Mutational analysis of a nanobody designed against FliW

The target is the flagellar assembly factor FliW from Armatimonadota. Its binding site combines hydrophobic strand residues with neighbouring loops, and the binder is a 122-residue nanobody (VHH).

Target sequence: MTILGTRFGDIDYSADDIITFEDGMIGFPKHHRYILLNTKPDTAFRWLQSLDEPTLAFLVAFPEMLVSGYSPLIDDRSVSELELTEECPKLLLTTVTIPPGKPNDMTTNLLGPIIVNGATMKAKQVVLQDDAYTVRHRVFAVTEKVAERAVA

Starting binder sequence: QVQLQESGGGLVQAGGSLRLSCAVSGSTSIILSVDWYRQAPGKQRELVASLTYLGGTDYADSVKGRFTITRDNAKNTVYLQMNSLKPEDTAVYYCHAWALGDDKPLTLLQYWGQGTQVTVSS

The two are predicted to dock like this:
């Protein structure tokens, strides 16, 4: 299967790659099918590419790689909807927001993680009831390097 | 490595329009935004417009309502449509991109084009 016209070109995928959001992402309820792109595998970041809208992709992070001890408590309804078990593989992702013109200020939403059941490939973006986590956790408060100038 | 190639600059009368293009090439970097900067003689380089990977935009106050930044994914090209041009818009315009670098530590990288001259005559 191939999705055409993404910002990453045309992308081949298999049915096994499809992550299904029954309710969609927050703000995008009509887009249910996504794939996770591994374009730069040595980072904490991936693209979550919509299969329903080729121009839509989210930058997501593995929050466990950004915040030591990130351990969200998942409500019983979400556990049931995702068919989560103690044994199933689980994936946590958080969306990244980049303010236009200010990428040093980019944040990740630790309060609203995406939870993927790795066995069923069902996913849900949940809003945690835990006040310990913020929607605007600064990514670059942890790391920063001097940016390169003009390369062309 | 990301490469940026501007085109579309030139001489135009005040009140006219011009469209700048920035062709983005380079293989594996995660591009966070593509932006336009400008630098007039004797002035500091300033951000004109920014377009994030999700389509978020921001504009300098001096160009709001007159300039529009867009992307054509098929051509991997970002455009700056400049309308109602004023002599004050005269500058070298640079395409710019932010990209993610290494992850230990996580870094931001900047890439710049060579610039294209825009001259607005009165």
């Amino acid at each position: 299967m191939t999705i055409l016209g993404t910002r990453f070109g045309d992308i081949d995928y298999s049915a096994d790659d499809i992550i299904t959001f029954e309710d969609g992402m927050i703000g995008f309820p009509k887009h249910h099918r996504y794939i996770l792109l591994n374009t730069k595998p040595d980072t904490a970041f991936r693209w979550l590419q919509s299969l329903d809208e080729p121009t839509l992709a989210f930058l997501v992070a593995f929050p466990e790689m950004l915040v030591s001890g990130y351990s969200p408590l998942i409500d019983d309804r979400s556990v049931s909807e995702l068919e989560l078990t103690e044994e199933c593989p689980k994936l946590l992702l958080t969306t990244v927001t980049i303010p236009p013109g200010k990428p040093n200020d980019m944040t990740t939403n630790l309060l609203g993680p995406i939870i993927v059941n790795g066995a069923t490939m069902k996913a849900k973006q949940v809003v945690l009831q835990d006040d310990a986590y913020t929607v605007r956790h600064r990514v670059f408060a942890v790391t920063e390097k001097v940016a390169e100038r003009a390369v062309a | 490595q990301v490469q940026l190639q501007e085109s579309g600059g030139g001489l135009v009368q005040a009140g006219g329009s011009l469209r700048l293009s920035c062709a983005v090439s380079g293989s594996t970097s995660i591009i966070l935004s593509v932006d336009w900067y400008r630098q007039a003689p004797g002035k500091q380089r300033e951000l004109v417009a920014s377009l994030t990977y999700l389509g978020g935009t921001d504009y300098a106050d001096s160009v709001k309502g007159r300039f529009t930044i867009t992307r054509d994914n098929a051509k991997n090209t970002v455009y700056l449509q400049m309308n109602s041009l004023k002599p004050e818009d005269t500058a070298v315009y640079y395409c710019h991109a932010w990209a993610l670098g290494d992850d230990k530590p996580l870094t931001l990288l900047q890439y710049w084009g060579q610039g294209t001259q825009v001259t607005v005559s009165s």

Numbering is sequential along each chain, and all mutations are in the binder. Structures and effects on binding all come from computational prediction, not measurement.

Initially, the binder's CDR1 loop sets Ile30 against target Lys40, Trp47 and Leu59. In CDR2, Tyr53 lies among target Trp47, Phe58, Leu59 and Ile98, while the leucines of CDR3 meet target Phe45, Pro103, Asn104 and Phe140. Each candidate is compared with its parent, the best design up to that point.

1. With p.Gly56Tyr + p.Leu100Gln + p.Gly101Gln, the binder's predicted hold on the target loosens greatly. In the parent, Leu100 rests on target Phe45, while Gly56 and Gly101 only graze target Pro100 and Lys40, respectively. The candidate cannot be placed reliably. A polar amide may suit the aromatic surface poorly, although replacing two glycines could also strain the loops.

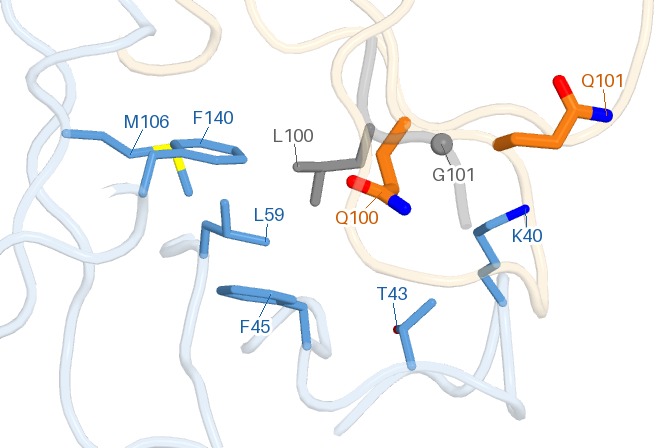
Binder p.Leu100Gln + p.Gly101Gln overlaid on the parent's pose, with old side chains gray, new ones orange and target residues, including Lys40 and Phe45, blue. Here and below, any dashes link polar atoms that lie close in one sampled model; some don't hold up in repeat predictions, and the text doesn't count them.

2. The combination p.Ile30Leu + p.Leu54Phe + p.Asp58Asn rates as a major setback for predicted binding. The original residues contact the target's Trp47 patch, Phe58 and Pro100, respectively, and no dependable pose emerges for their replacements. Since binder positions 30 and 54 stay hydrophobic, shape may matter, but no single mutation can be blamed.

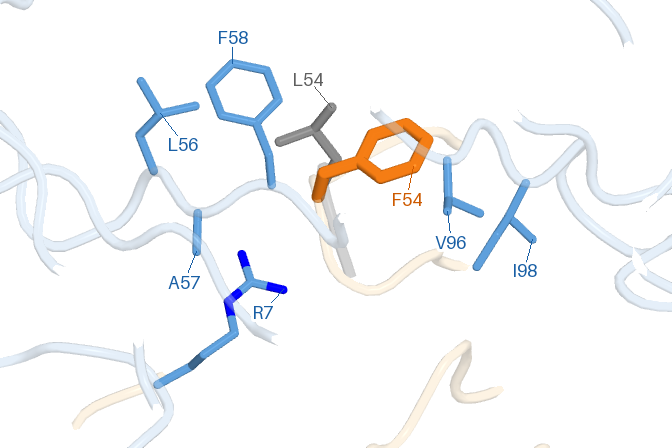
Binder p.Leu54Phe overlaid on the parent's pose near target Arg7, Phe58 and Val96.

3. Engineered into the parent, p.Ile30Pro + p.Gly56Arg weakens predicted binding. The new contacts are uncertain. Proline constrains the CDR1 backbone and may not cover target Trp47 and Leu59 as isoleucine does, while arginine adds bulk and charge where glycine just reaches target Pro100.

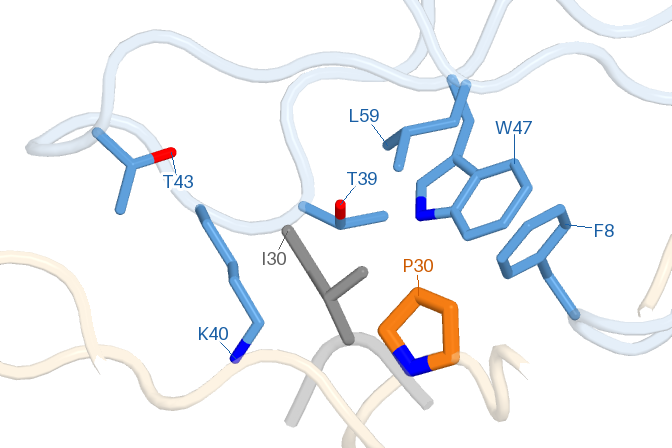
Binder p.Ile30Pro beside target Lys40, Trp47 and Leu59.

4. According to the prediction, p.Tyr53Ile + p.Leu54Asn makes the binder about as good as before at holding the target. Ile53 retains target Arg7 and Trp47 but loses the tyrosine's other contacts. Asn54 exchanges packing against target Phe58 for a hydrogen bond from its backbone to target Arg7. The binder shifts, and new contacts, such as its Leu32 with target Met106, may compensate. The parent is retained.

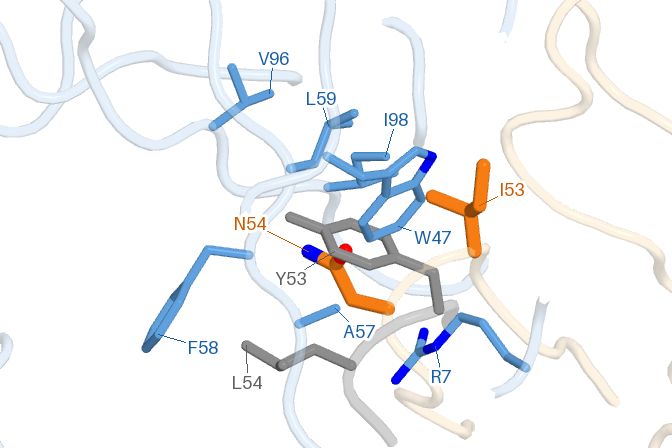
Binder p.Tyr53Ile + p.Leu54Asn with target Arg7, Trp47 and Phe58.

5. The binder bearing p.Leu54Asp + p.Asp58Phe is predicted to stick to the target better than the parent. Binder position 54 leaves target Phe58 and has no stable partner. The binder's own new Phe58 lies against target Pro100, as the aspartate did, and its Ile30 gains target Phe45. An aromatic face plausibly suits the nonpolar proline ring better than a carboxylate does, though neither mutation is tested alone. Both are carried forward.

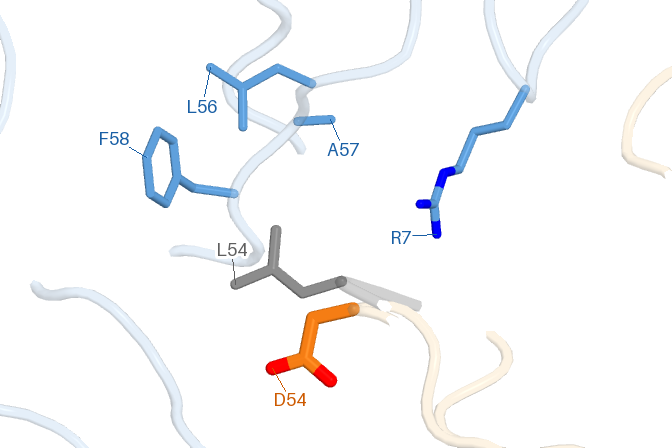
Binder p.Leu54Asp near target Arg7 and Phe58.

6. With p.Tyr53Ser + p.Leu106Ile + p.Leu109Ile, the modelled hold on the target loosens sharply. Both CDR3 isoleucines keep the leucines' partners. Ser53 retains target Arg7 and Trp47 but loses packing against target Leu59 and Ile98, along with hydrogen bonds to the target backbone at Leu59 and Val96. Serine is probably too short to span this site, and binder Ile30 also parts from target Leu59.

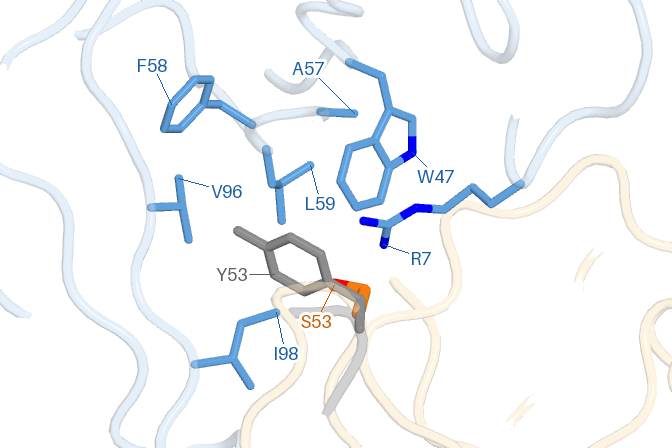
Binder p.Tyr53Ser with target Trp47, Leu59, Val96 and Ile98.

7. The set p.Ile30Leu + p.Leu32Arg + p.Asp103Gln counts as a heavy loss for computed binding, and yields no trustworthy pose. Binder Asp103 has no stable contact in the parent, so suspicion falls on CDR1. There, arginine brings a charge to the position facing target Ile98, and leucine alters the branching against target Phe45, Trp47 and Leu59.

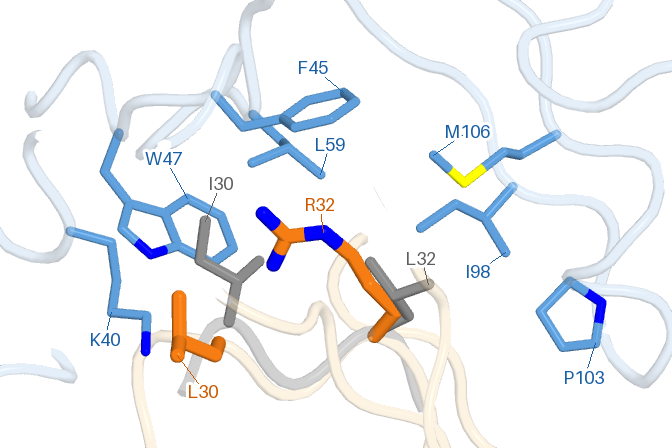
Binder p.Ile30Leu + p.Leu32Arg superimposed on the parent's pose with target Trp47, Leu59 and Ile98.

8. Introduced into the parent, p.Tyr53Phe + p.Asp103Gly loosens predicted binding. Binder position 103 remains without a steady partner. Phe53 contacts target Phe45, Leu59 and Ile98, but the tyrosine's hydrogen bonds are gone, and binder Ile30 loses target Trp47 and Leu59. The hydroxyl may therefore help to position the ring and the adjacent loop.

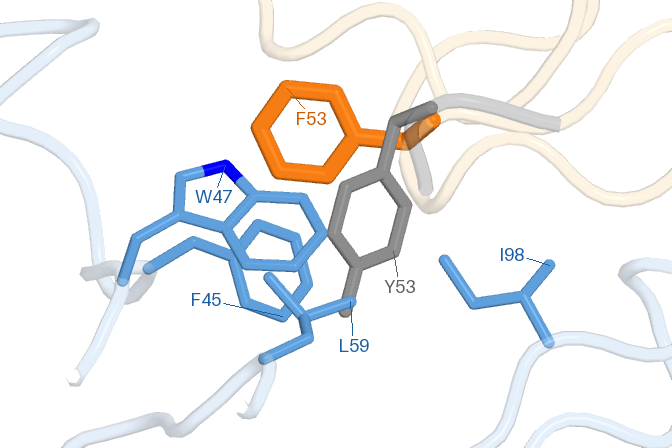
Binder p.Tyr53Phe, with the parent overlaid on the new pose, beside target Phe45, Trp47, Leu59 and Ile98.

9. In the prediction, p.Gly56Ser + p.Phe58Tyr makes the binder worse at holding the target. Ser56 still only brushes target Pro100, and Tyr58 still lies against it, so these contacts do not explain the decline. Indirect changes may contribute: binder Thr52 loses target Pro100, and binder Ile30 trades target Leu59 for Lys40.

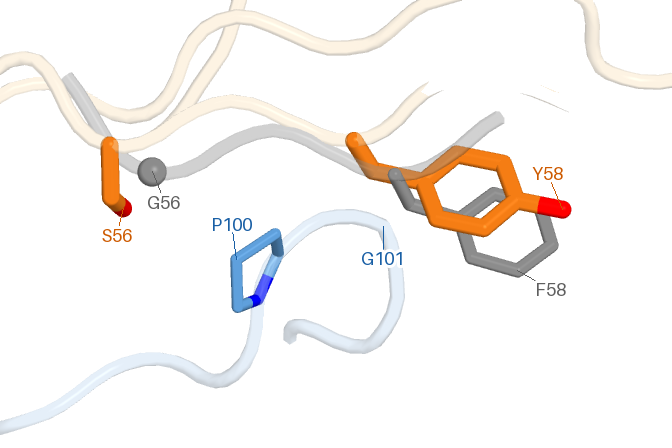
Binder p.Gly56Ser + p.Phe58Tyr beside target Pro100 and Gly101.

10. The binder bearing p.Leu32Arg + p.Thr52Ser is expected to stick far less well than the parent. Both original residues touch target Ile98, and the threonine also meets target Pro100. The candidate's placement is unresolved. This second loss involving Arg32 suggests that a long, charged side chain fits poorly here, although removing the threonine methyl group may also matter.

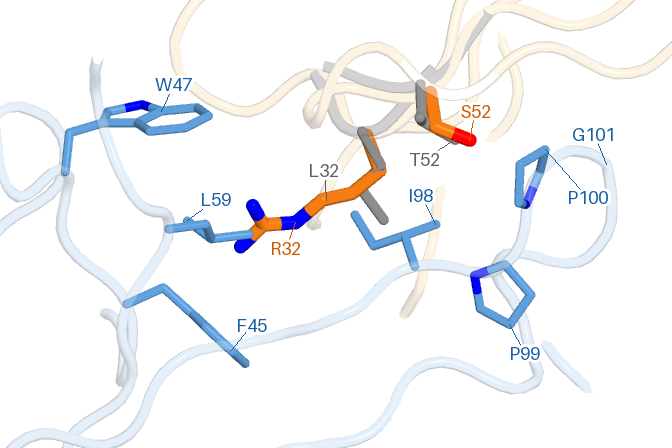
Binder p.Leu32Arg + p.Thr52Ser overlaid on the parent's pose near target Ile98 and Pro100.

11. With p.Thr52Asn + p.Phe58Leu, the predicted hold on the target is essentially unchanged. Asn52 keeps both threonine contacts and adds a hydrogen bond to the target backbone at Ile98, while binder Tyr53 loses its hydrogen bond to target Leu59. Leu58 still covers target Pro100, suggesting that a nonpolar side chain can serve without being aromatic. Neither mutation is kept.

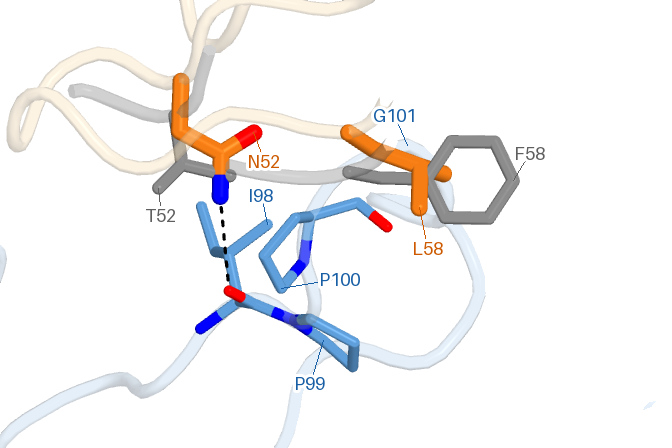
Binder p.Thr52Asn + p.Phe58Leu along target Ile98 to Gly101.

12. The pair p.Ile30Ser + p.Leu108Trp rates as strongly unfavourable for predicted binding, with no reliable arrangement of the complex. Serine removes hydrophobic surface that meets target Phe45, Trp47 and Leu59 in the parent. Tryptophan may be too large for the leucine's place among target Pro103, Asn104, Phe140 and Val146. Either could account for the result.

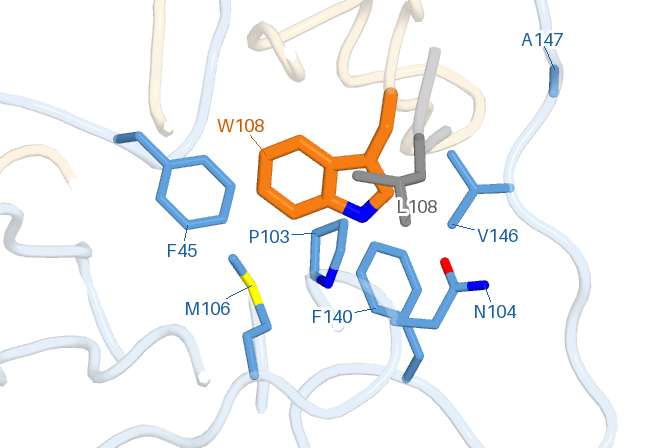
Binder p.Leu108Trp with target Pro103, Asn104, Phe140 and Val146.

13. Engineered into the parent, p.Thr28Gln + p.Tyr53Trp + p.Tyr111Val weakens modelled binding. Gln28, like the threonine, only skims target Lys40, and Val111 gains target Val151. Trp53 reaches target Ala57 and Phe58 but gives up target Ile98 and the hydrogen bonds to the target backbone, while binder Ile30 loses target Leu59. The larger ring apparently does not reproduce the tyrosine's fit.

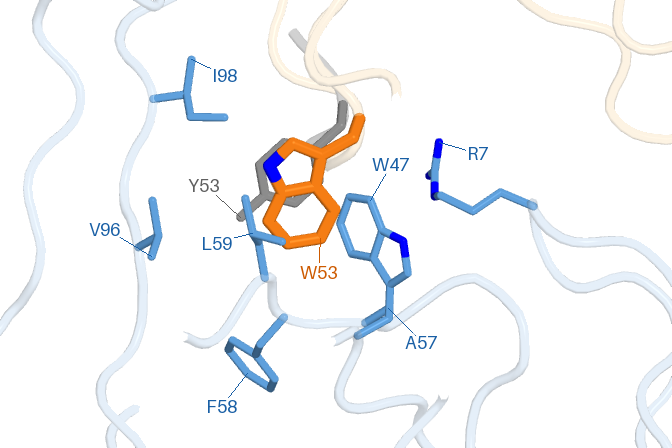
Binder p.Tyr53Trp among target Trp47, Ala57, Phe58 and Leu59.

14. According to the prediction, p.Leu32Val + p.Thr52Trp + p.Leu106Pro makes the binder far better at holding the target. Val32 and Trp52 both keep target Ile98, and the tryptophan exchanges target Pro100 for Gly101 and Pro103. Pro106 stays on target Phe45 and meets the target's helical Leu66 in place of Phe140. Elsewhere, hydrogen bonds rearrange and binder Phe58 leaves target Pro100. Proline may stiffen CDR3 in a suitable shape, but the individual effects cannot be separated. All three mutations enter the parent.

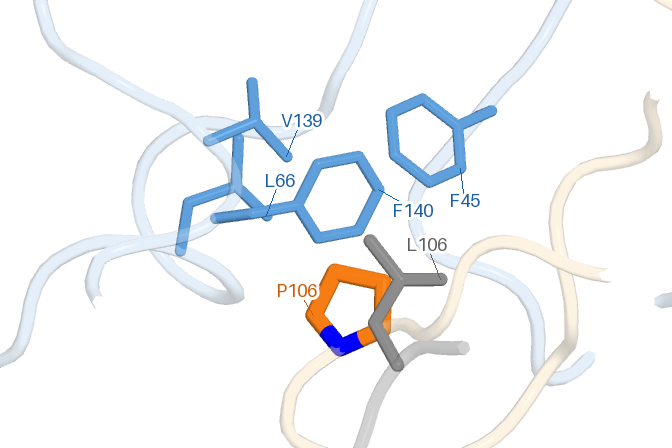
Binder p.Leu106Pro with target Phe45, Leu66, Val139 and Phe140.

15. The binder bearing p.Asp54Glu + p.Leu100Val is predicted to stick much more weakly than the parent, and its pose is uncertain. In the parent, Asp54 hardly reaches target Arg7, whereas Leu100 sits among target Phe45, Leu59, Met106 and Phe140. The likelier cause is that the shorter, β-branched valine underfills this hydrophobic pocket.

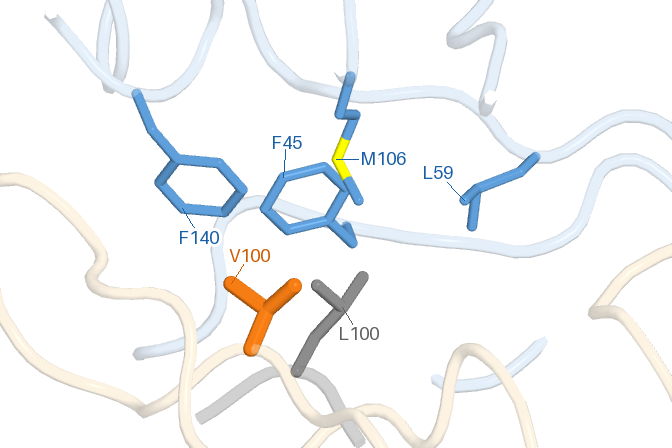
Binder p.Leu100Val among target Phe45, Leu59, Met106 and Phe140.

16. With p.Thr28Asn + p.Gln110Glu, the computed hold on the target stays about the same. Asn28 makes fuller contact with target Lys40, and Glu110 loses the glutamine's marginal contact with target Arg149. Both positions appear peripheral enough to tolerate these polar exchanges. The parent is retained.

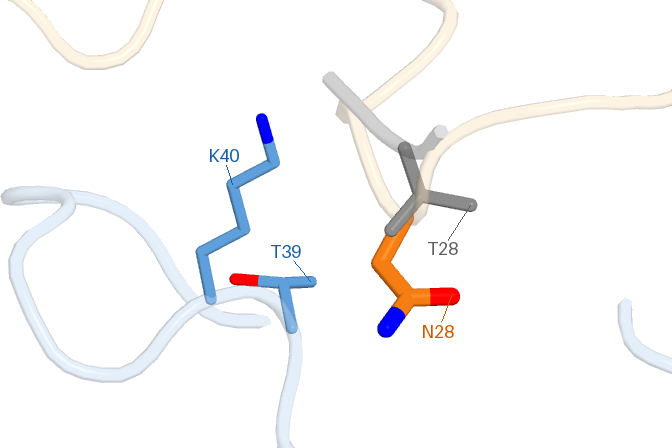
Binder p.Thr28Asn beside target Thr39 and Lys40.

17. The combination p.Asp54Ser + p.Leu100Phe + p.Leu108Tyr amounts to a large loss of predicted binding. No credible pose is obtained. Binder position 54 has little contact to lose, but the two leucines share target Phe140 and reach target Phe45 and Pro103, respectively. Rigid aromatic rings may crowd spaces that leucine already fills.

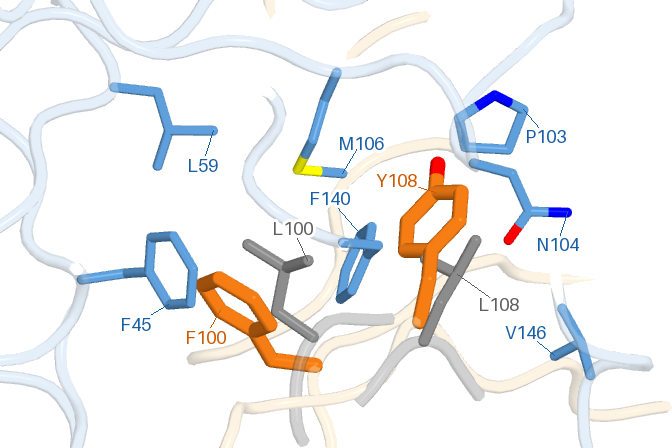
Binder p.Leu100Phe + p.Leu108Tyr superimposed on the parent's pose with target Phe45, Pro103 and Phe140.

18. Introduced into the parent, p.Trp52Thr + p.Pro105Thr + p.Thr107Glu tightens predicted binding. The restored Thr52 keeps target Ile98 and returns from target Gly101 and Pro103 to Pro100. Binder position 105 still lacks a stable contact, and position 107 still only grazes target Phe140. As the pose shifts, binder Val32 gains target Met106, binder Tyr53 gains target Phe58, and binder Ser50 recovers its hydrogen bond to the backbone of target Gly101. Hydrogen bonds to target Thr6 and Ile98 are lost. The benefit may come from this overall reseating, and all three mutations are kept.

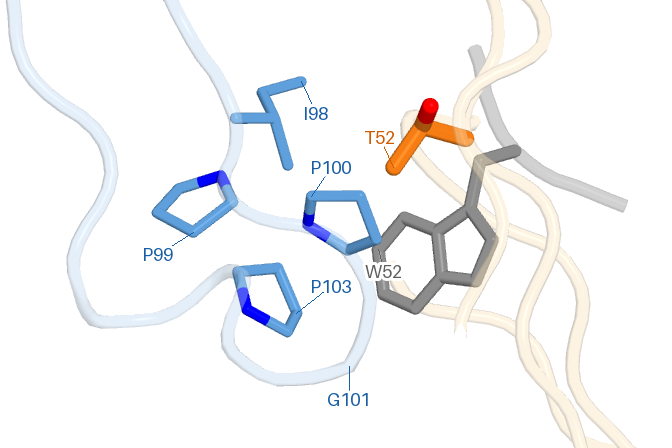
Binder p.Trp52Thr beside target Ile98, Pro100, Gly101 and Pro103.

Candidate 18 is the best design overall, with a confidently modelled interface and far better predicted binding than the start. Its net change is p.Leu32Val + p.Leu54Asp + p.Asp58Phe + p.Pro105Thr + p.Leu106Pro + p.Thr107Glu.

Final binder sequence: QVQLQESGGGLVQAGGSLRLSCAVSGSTSIIVSVDWYRQAPGKQRELVASLTYDGGTFYADSVKGRFTITRDNAKNTVYLQMNSLKPEDTAVYYCHAWALGDDKTPELLQYWGQGTQVTVSS

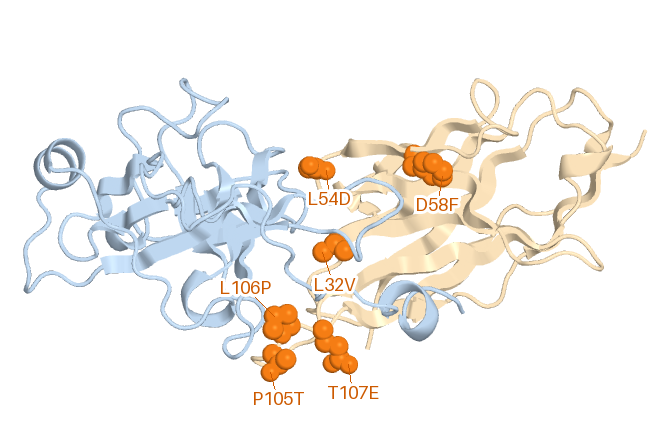
The final complex, with the target pale blue, the binder pale orange and side chains that differ from the start as orange spheres.

The predictions favour a binder that covers the target's hydrophobic surface with nonpolar side chains of moderate size. Binder Ile30 covers target Phe45, Trp47 and Leu59, and binder Val32 meets target Ile98 and Met106. In CDR3, Leu100, Pro106 and Leu108 gather around target Phe140, while Asp102 forms a salt bridge with target Lys40.

In CDR2, the predictions favour Tyr53, which combines ring packing with hydrogen bonding to the target backbone. Only isoleucine matches it, alongside Asn54 and in a shifted pose. The target loop around Pro100 is served by binder Ser50, Thr52 and a nonpolar residue at position 58, either phenylalanine or leucine. Binder position 52 also accommodates asparagine or tryptophan in the combinations tested.

The binder changes to avoid, on these predictions, are replacing Ile30 or Gly56, placing arginine at position 32, making Leu100 polar, shorter or aromatic, and making Leu108 aromatic. Because every candidate carries several mutations, each of these preferences remains an inference.